# Reshaping a minibinder against a Bacteroides DUF3405 protein

The surface this binder covers is made largely of loops, flanked by short stretches of helix. One patch is rich in aromatic side chains, while another mixes rings with polar and charged groups. It belongs to a DUF3405 domain-containing protein from Bacteroides, and the binder is a 91-residue miniprotein with three helices. All structures and binding effects described here were computed rather than measured.

Target sequence: MNHIAILLAAHQLTRYIIEQYYRLYEAIKEIGDLYMLIEDGDSMRIPENIRYYSFNVNSLNALGYTPIEETIVPGSNHFQVLQFFKEHPDYDFYWNIEYDVYFNGNWQNLFIAYKNVETDFISSHIKLYSEQPYWCWWSSLQLKTLLIGQENYVRSFNPIYRLSNRALKEIDKELKLENAGHHEVFIPTILYNANFSIEDWGESNHFSTTNRRQCFYSPGKDDSDINCSMRYHTPFNRMYIERKRPDDLLYHPVKW

Starting binder: HINHTPAQVRRIQKLSKELLDAVQKYAEKVWELGLKLTLDDAEELRQKMDRITVKYQNKMSSRSFTLEEHEAVVDEFEADAEALLEEFRKR

Modelled complex:
Amino acid sequence: MNHIAILLAAHQLTRYIIEQYYRLYEAIKEIGDLYMLIEDGDSMRIPENIRYYSFNVNSLNALGYTPIEETIVPGSNHFQVLQFFKEHPDYDFYWNIEYDVYFNGNWQNLFIAYKNVETDFISSHIKLYSEQPYWCWWSSLQLKTLLIGQENYVRSFNPIYRLSNRALKEIDKELKLENAGHHEVFIPTILYNANFSIEDWGESNHFSTTNRRQCFYSPGKDDSDINCSMRYHTPFNRMYIERKRPDDLLYHPVKW
Amino acid sequence: HINHTPAQVRRIQKLSKELLDAVQKYAEKVWELGLKLTLDDAEELRQKMDRITVKYQNKMSSRSFTLEEHEAVVDEFEADAEALLEEFRKR
Repeated sequence: MNHIAILLAAHQLTRYIIEQYYRLYEAIKEIGDLYMLIEDGDSMRIPENIRYYSFNVNSLNALGYTPIEETIVPGSNHFQVLQFFKEHPDYDFYWNIEYDVYFNGNWQNLFIAYKNVETDFISSHIKLYSEQPYWCWWSSLQLKTLLIGQENYVRSFNPIYRLSNRALKEIDKELKLENAGHHEVFIPTILYNANFSIEDWGESNHFSTTNRRQCFYSPGKDDSDINCSMRYHTPFNRMYIERKRPDDLLYHPVKW
Repeated sequence: HINHTPAQVRRIQKLSKELLDAVQKYAEKVWELGLKLTLDDAEELRQKMDRITVKYQNKMSSRSFTLEEHEAVVDEFEADAEALLEEFRKR
């Protein structure tokens, strides 16, 4: 049986984020260990029944990784997952879920679908360089110890993703060698070129598995498409989604 | 398709970042204005901004545009996005 950690990423304790924690807890309490992964959590009054892991800018800087700019802020969202991993290294798989990801259905359906899947990295909008050569983060890769041709660059869209234990070890290793990049190009490019397995929650040309019947998001053309449920565009209003029947799809970004 | 040099490709990637930042700026403005609108009007505003965003993302990703045409995309997006916001501020 796989040991899994589920990390709900947060930066504050709103009613909505707390509700998201409890919805996840009810879905996964028989499957894995839920943590709220929360910036400055040790300085907050967190309810006793919420399990959390606290980080801050100082603890992230102490990891010794190279950010893509002067500060951590753009592109380094994986650093907090790696900090958690270093202190809790005995899980087989680590889910990371941003607080503004909404599953319109029973979260359990998603986790059960991947319970026995051994894939090293699962995310959304996974694409090769040739599919989106003008995407803005390709040039954020700063590879000091690796020779990877641009045709072998891979991107993802990471509001929700899962990494295996060995994938996190590989990412930590390459970051410690002063390789750098936005997490959405760094993670998939490093793992692809080290022959780790990669899948998409939905459909992609190179990274789908035909043994799953369900796409867990509406993929559209890419993460900028109006028909995509997982996108970087204007937020969905949660009340609009709730007027729909449950469809077992991921939505991002969602606000109240 | 236009074959851009590596330097031109890097410039277009920088312009894509500028467009991403502009899109996020206007997405926030849409949300803030939507809080002052009916639910139906807020959803209409969101859908119309999404269509503007897709239009300009498609233009920025075009392999048939000259560098000069790519350079114009962000300003054109902001003009259309601001006009849409002004229309809904009057409601």

At the start, the binder's first helix ran along the target loop bearing Tyr134 and Cys136, and its Trp31 reached the target's Asn237, Lys255 and Trp256. The second helix faced target residues that included Ile226, Arg231, Thr234 and Tyr240. Each step changed the binder and was compared with the baseline, the best design up to that point.

## Step 1: Leu39Ala and Arg63Glu

Leu39Ala with Arg63Glu left predicted affinity about the same, so the baseline stood. Leu39 had only grazed the target, and Ala39 hydrogen-bonded through its backbone to the target's Tyr240. In a binder loop, Arg63 had touched the target's Pro133 and bonded to the backbone of Ser130, whereas Glu63 lay against Tyr134. The gains and losses may have balanced.

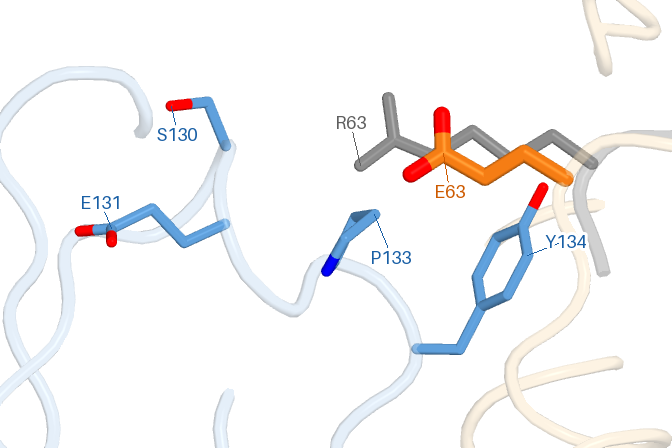
Arg63Glu near the target's Ser130, Pro133 and Tyr134, with the old side chain gray, the new one orange and target residues blue. Each close-up shows one of several predicted models, with close polar atoms joined by dashes; the text goes by what most predictions agree on, which may be fewer bonds.

## Step 2: Ala27Ser and Gln57Tyr

With Ala27Ser and Gln57Tyr, computed binding went up, and the pair entered the baseline. On the first helix, Ser27 met the target's Thr234, which alanine had only brushed. On the second, Tyr57 rested against the target's Ser224, as glutamine had. Both side chains were larger and may have filled the interface better, but neither was tested alone.

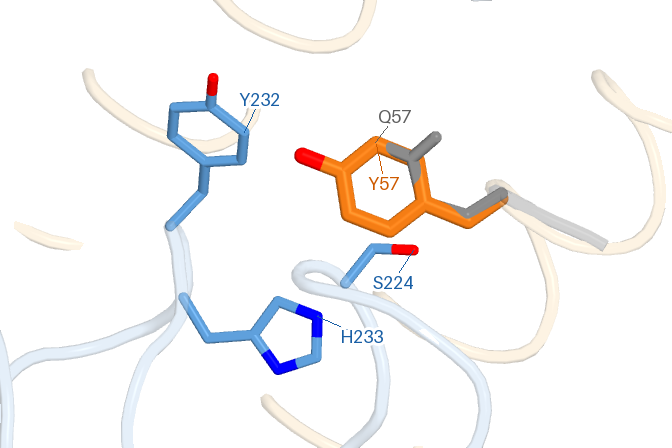
Gln57Tyr with the target's Ser224, Tyr232 and His233.

## Step 3: Lys17Val

Lys17Val was predicted to bind more weakly and was dropped. From the first helix, lysine had stretched along the target's Cys136 and Trp137, but valine reached only Cys136. Although the binder's Leu20 picked up Trp137, lysine's long carbon chain probably suited that ring better.

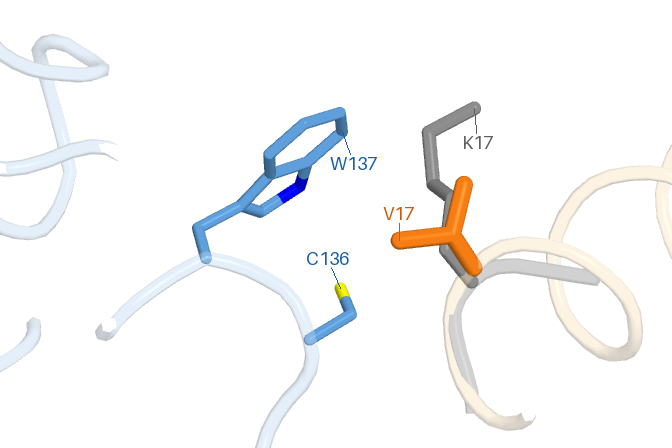
Lys17Val beside the target's Cys136 and Trp137.

## Step 4: Ile12Met and Leu39Ser

Predicted affinity was lower with Ile12Met and Leu39Ser, and neither was kept. Met12 touched the target's Tyr134 just as isoleucine had. Ser39 lacked the backbone hydrogen bond to the target's Tyr240 that Leu39 made in this baseline, and the binder's Glu43 lost that ring too. Loosening around Tyr240 is a plausible cause, though methionine may have contributed.

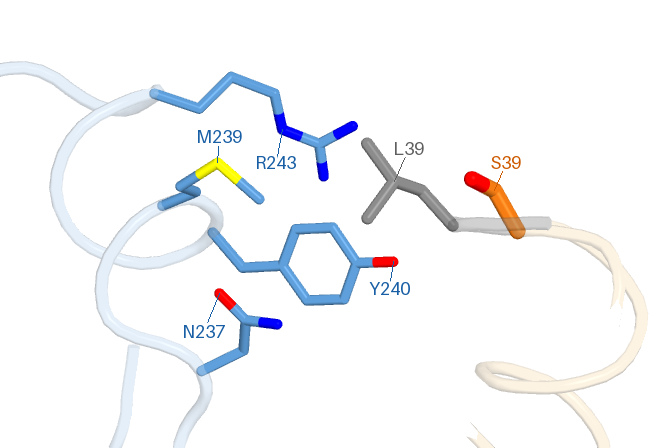
Leu39Ser near the target's Asn237, Met239, Tyr240 and Arg243.

## Step 5: Glu43Arg

Glu43Arg sent computed binding sharply down and was discarded. Glutamate on the second helix had lain against the target's Tyr240, while arginine found no lasting partner. Farther off, the binder's Asp50 lost its salt bridge to Arg231, and its Trp31 lost Trp256. This region of the target carries Arg231 and Arg243, so turning a negative charge positive may have unsettled the helix's position.

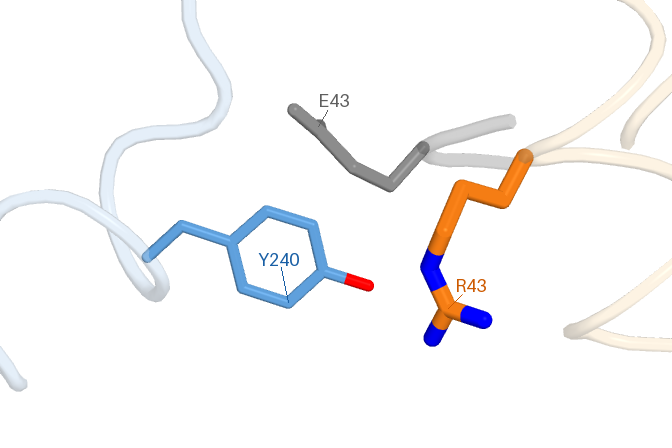
Glu43Arg and the target's Tyr240.

## Step 6: Asp50His

Asp50His was predicted to bind more tightly and joined the baseline. Aspartate, midway along the second helix, had touched the target's Ile226, formed a salt bridge with Arg231 and hydrogen-bonded to Thr234. Histidine fitted against all of them and hydrogen-bonded to Arg231, although the binder's Val54 lost Asp225. A ring offering both flat surface and a polar nitrogen apparently served this site better than a negative charge.

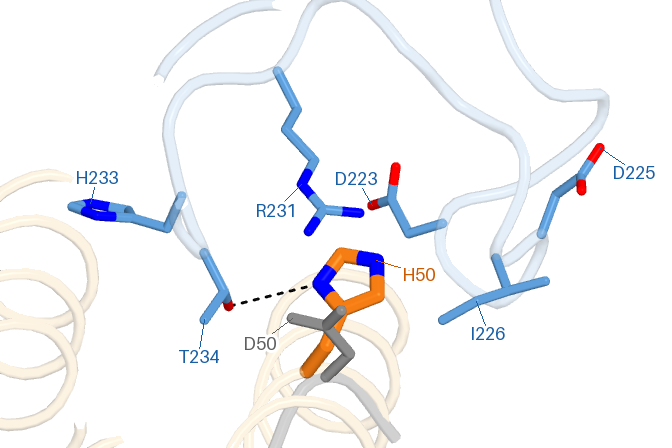
Asp50His among the target's Asp225, Ile226, Arg231 and Thr234.

## Step 7: Arg46Lys

Arg46Lys was expected to reduce affinity greatly, so arginine stayed. In this baseline Arg46, on the second helix, only skimmed the target. Lysine made firmer contact with the target's Thr234 and bonded to the backbone of Pro235, but the binder's His50, a turn away, lost its hydrogen bond to Arg231. Arginine may have mattered indirectly, by supporting its neighbor's position.

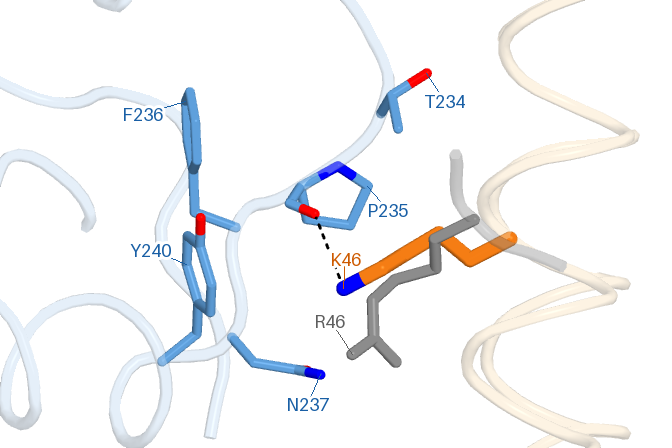
Arg46Lys with the target's Thr234, Pro235, Asn237 and Tyr240.

## Step 8: Ile12Leu and Glu43Gln

Together, Ile12Leu and Glu43Gln gave a much lower predicted affinity and were set aside. Leu12 still met the target's Tyr134 and Gln43 still met Tyr240, but the binder's Val9 and His70 both lost Tyr134. Leucine's different branching may have disturbed that cluster, or the missing charge at 43 may have mattered, as step 5 suggested.

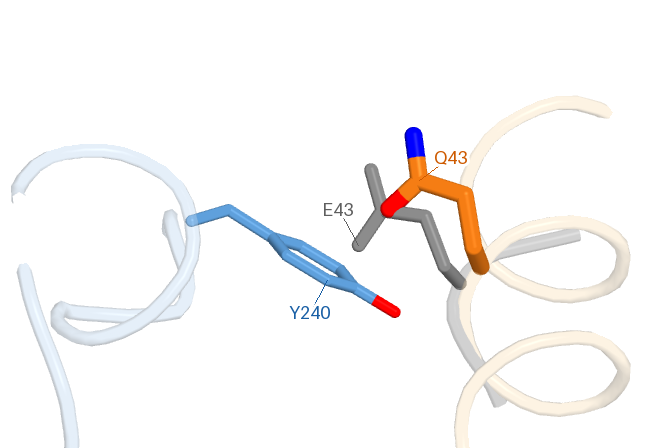
Glu43Gln next to the target's Tyr240.

## Step 9: Leu20Ile

Computed binding went down with Leu20Ile, and leucine was retained. On the first helix, isoleucine kept leucine's contact with the target's Tyr232 and added Cys136, while the binder's Asn58 gained a hydrogen bond to Lys221. These contacts do not explain the decline, though isoleucine is generally less at home in a helix.

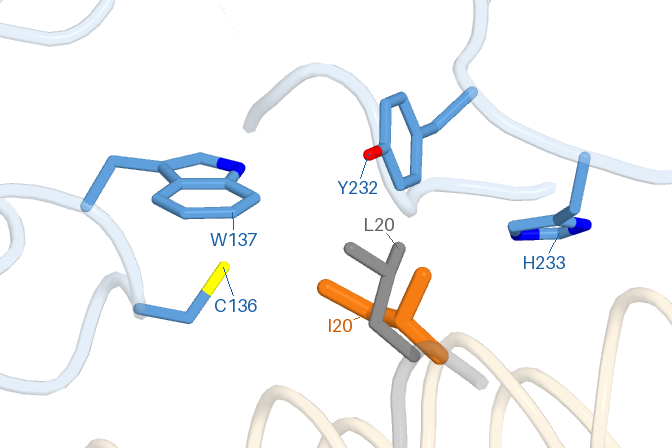
Leu20Ile with the target's Cys136, Trp137, Tyr232 and His233.

## Step 10: Arg46Lys and Met60Asn

Arg46Lys combined with Met60Asn was predicted to bind far more weakly, leaving the baseline unchanged. Asn60, like methionine, hardly reached the target's Tyr134. Lys46 again leaned on Thr234, and the binder's His50 lost both its bond and its close fit to Arg231, while its His4 gained a bond to Tyr134. Given step 7, lysine alone could account for the drop.

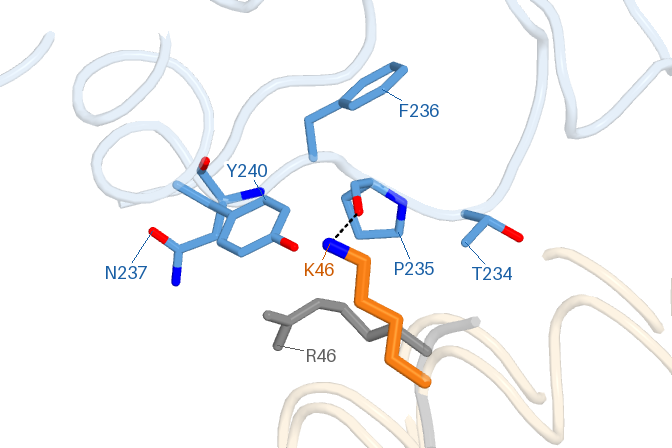
Arg46Lys near the target's Thr234, Pro235 and Phe236.

## Step 11: His50Asp and Val54Ile

His50Asp with Val54Ile lowered predicted affinity, and neither was carried forward. Aspartate recovered its salt bridge with the target's Arg231 and its bond to Thr234. Ile54 extended valine's contact with Ser224 to Asp225 and Ile226, and the binder's Val30 gained Thr234. In line with step 6, these additions apparently could not make up for the histidine ring.

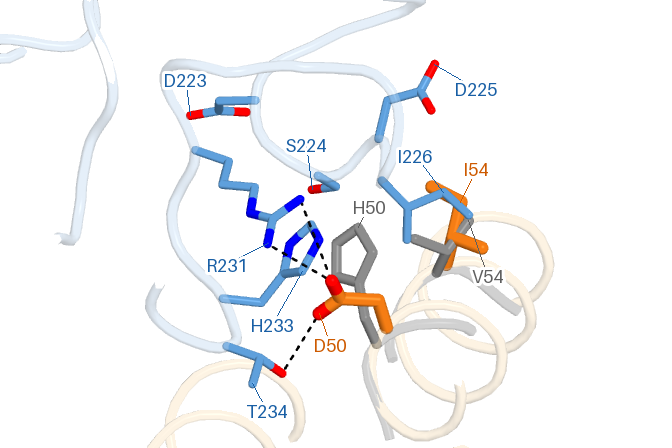
His50Asp and Val54Ile with the target's Ser224, Asp225, Ile226, Arg231 and Thr234.

## Step 12: Tyr57Phe and His70Met

Tyr57Phe and His70Met were together expected to reduce affinity and were not adopted. Tyr57 now only brushed the target's Tyr232 and His233, whereas phenylalanine settled on Ser224. On the third helix, Met70 kept histidine's contact with Tyr134. The binder's Arg63 lost Pro133, but new contacts formed elsewhere, so the cause remained unclear.

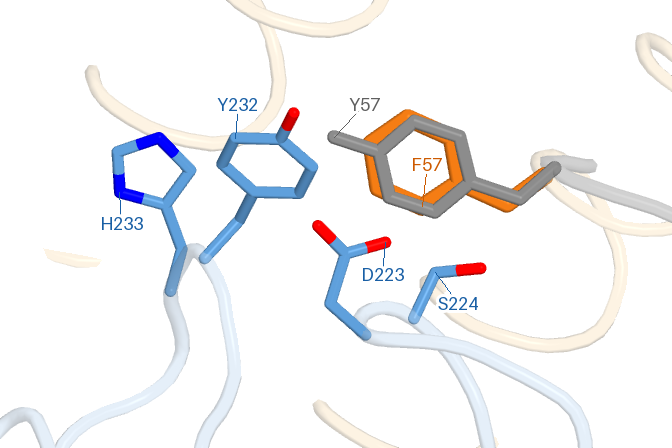
Tyr57Phe near the target's Ser224, Tyr232 and His233.

## Step 13: Trp31Glu and Val54Arg

Computed binding fell steeply with Trp31Glu and Val54Arg, and both were dropped. Tryptophan had spread across the target's Asn237, Lys255 and Trp256, but glutamate offered only a salt bridge to Lys255. Arg54 touched Ile226 instead of Ser224, and the binder's His50 lost its bond to Arg231. Either the missing ring or the long, charged newcomer beside His50 could have been responsible.

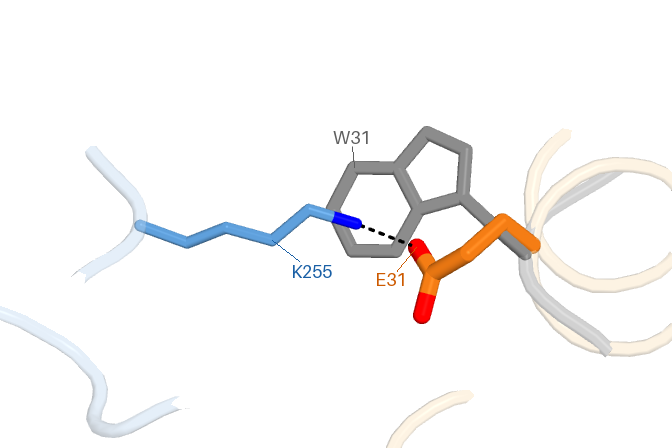
Trp31Glu and the target's Lys255, with the old binder laid onto the new pose.

## Step 14: Val23Ile

Val23Ile was predicted to bind more weakly, so valine remained. Both side chains met the target's His233 from the first helix, and the contacts offered no explanation. The space may simply have been too snug for another carbon.

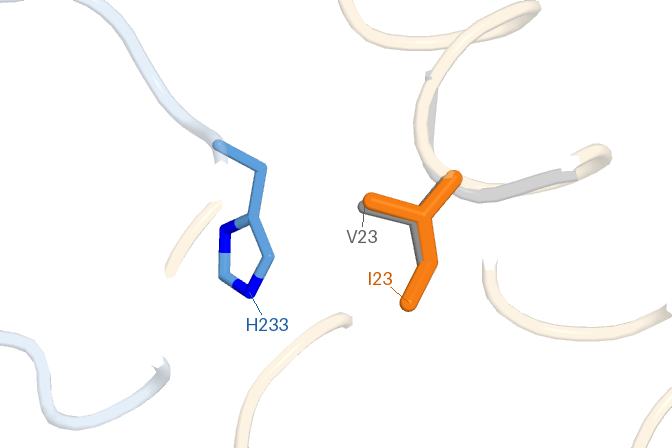
Val23Ile against the target's His233.

## Step 15: Leu39Trp

With Leu39Trp, computed binding held roughly level, and the baseline kept leucine. Tryptophan exchanged leucine's contact and backbone bond with the target's Tyr240 for contact with Met239. This part of the second helix seemed to have room for bulk without rewarding it.

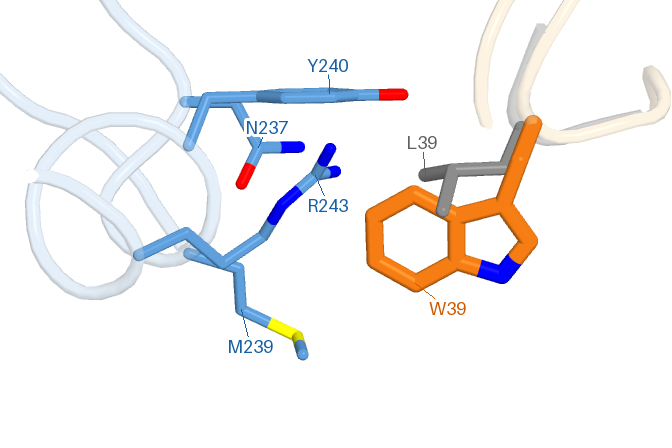
Leu39Trp near the target's Met239, Tyr240 and Arg243.

## Step 16: Ser16Ile and His50Gln

Predicted affinity was far lower for Ser16Ile with His50Gln, and the pair was not kept. Serine had touched the target's Cys136 and hydrogen-bonded to the backbone of Tyr134, while isoleucine, lacking a hydroxyl, merely lay against Tyr134. Gln50 kept Ile226 and Thr234 but lost Arg231. The binder's Gln13 also lost Trp138, and its His70 lost Tyr134. Each change removed a hydrogen bond, so both may have contributed.

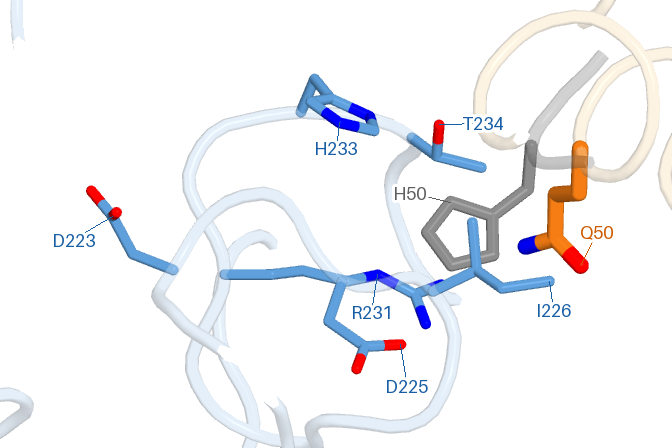
His50Gln with the target's Ile226, Arg231 and Thr234.

## What this target wants from a binder

The best design came from step 6 and carried Ala27Ser, Gln57Tyr and Asp50His. It was predicted to bind more tightly than the start, with a confidently modelled interface.

Final binder: HINHTPAQVRRIQKLSKELLDAVQKYSEKVWELGLKLTLDDAEELRQKMHRITVKYYNKMSSRSFTLEEHEAVVDEFEADAEALLEEFRKR

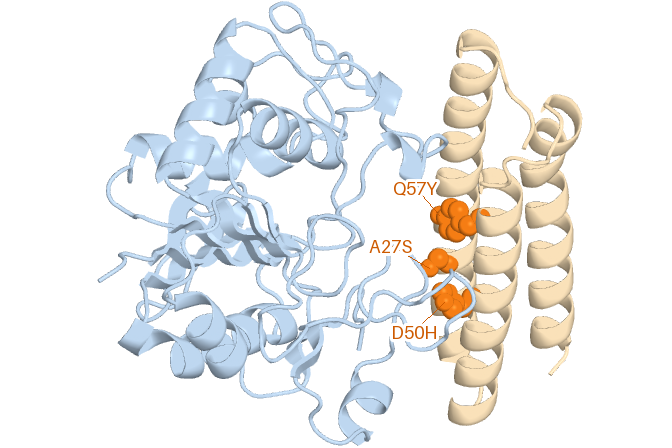
The whole final complex, with the target pale blue, the binder pale orange and side chains that differ from the start as orange spheres.

Around the target's Tyr134, the predictions favored keeping the binder's cluster of Val9, Ile12, Gln13, Arg63 and His70. They also favored a small hydrogen-bonding side chain at 16, though it was only changed in a pair, and a long one at 17 to reach Trp137. Leu20 and Val23 suited the target's Tyr232 and His233 better than isoleucine did, and the broad ring of Trp31 covered the patch around Trp256.

On the second helix, the predictions favored histidine at 50, fitted against the target's Ile226, Arg231 and Thr234, with arginine at 46 and glutamate at 43 beside the target's Tyr240. Ser27 and Tyr57 were favored as a pair, and position 39 tolerated very different nonpolar sizes.

The clearest things to avoid were arginine at 43, lysine at 46 and changes that drew His50 away from Arg231. Added contacts or a new salt bridge did not reliably raise predicted affinity, and even conservative swaps could lower it.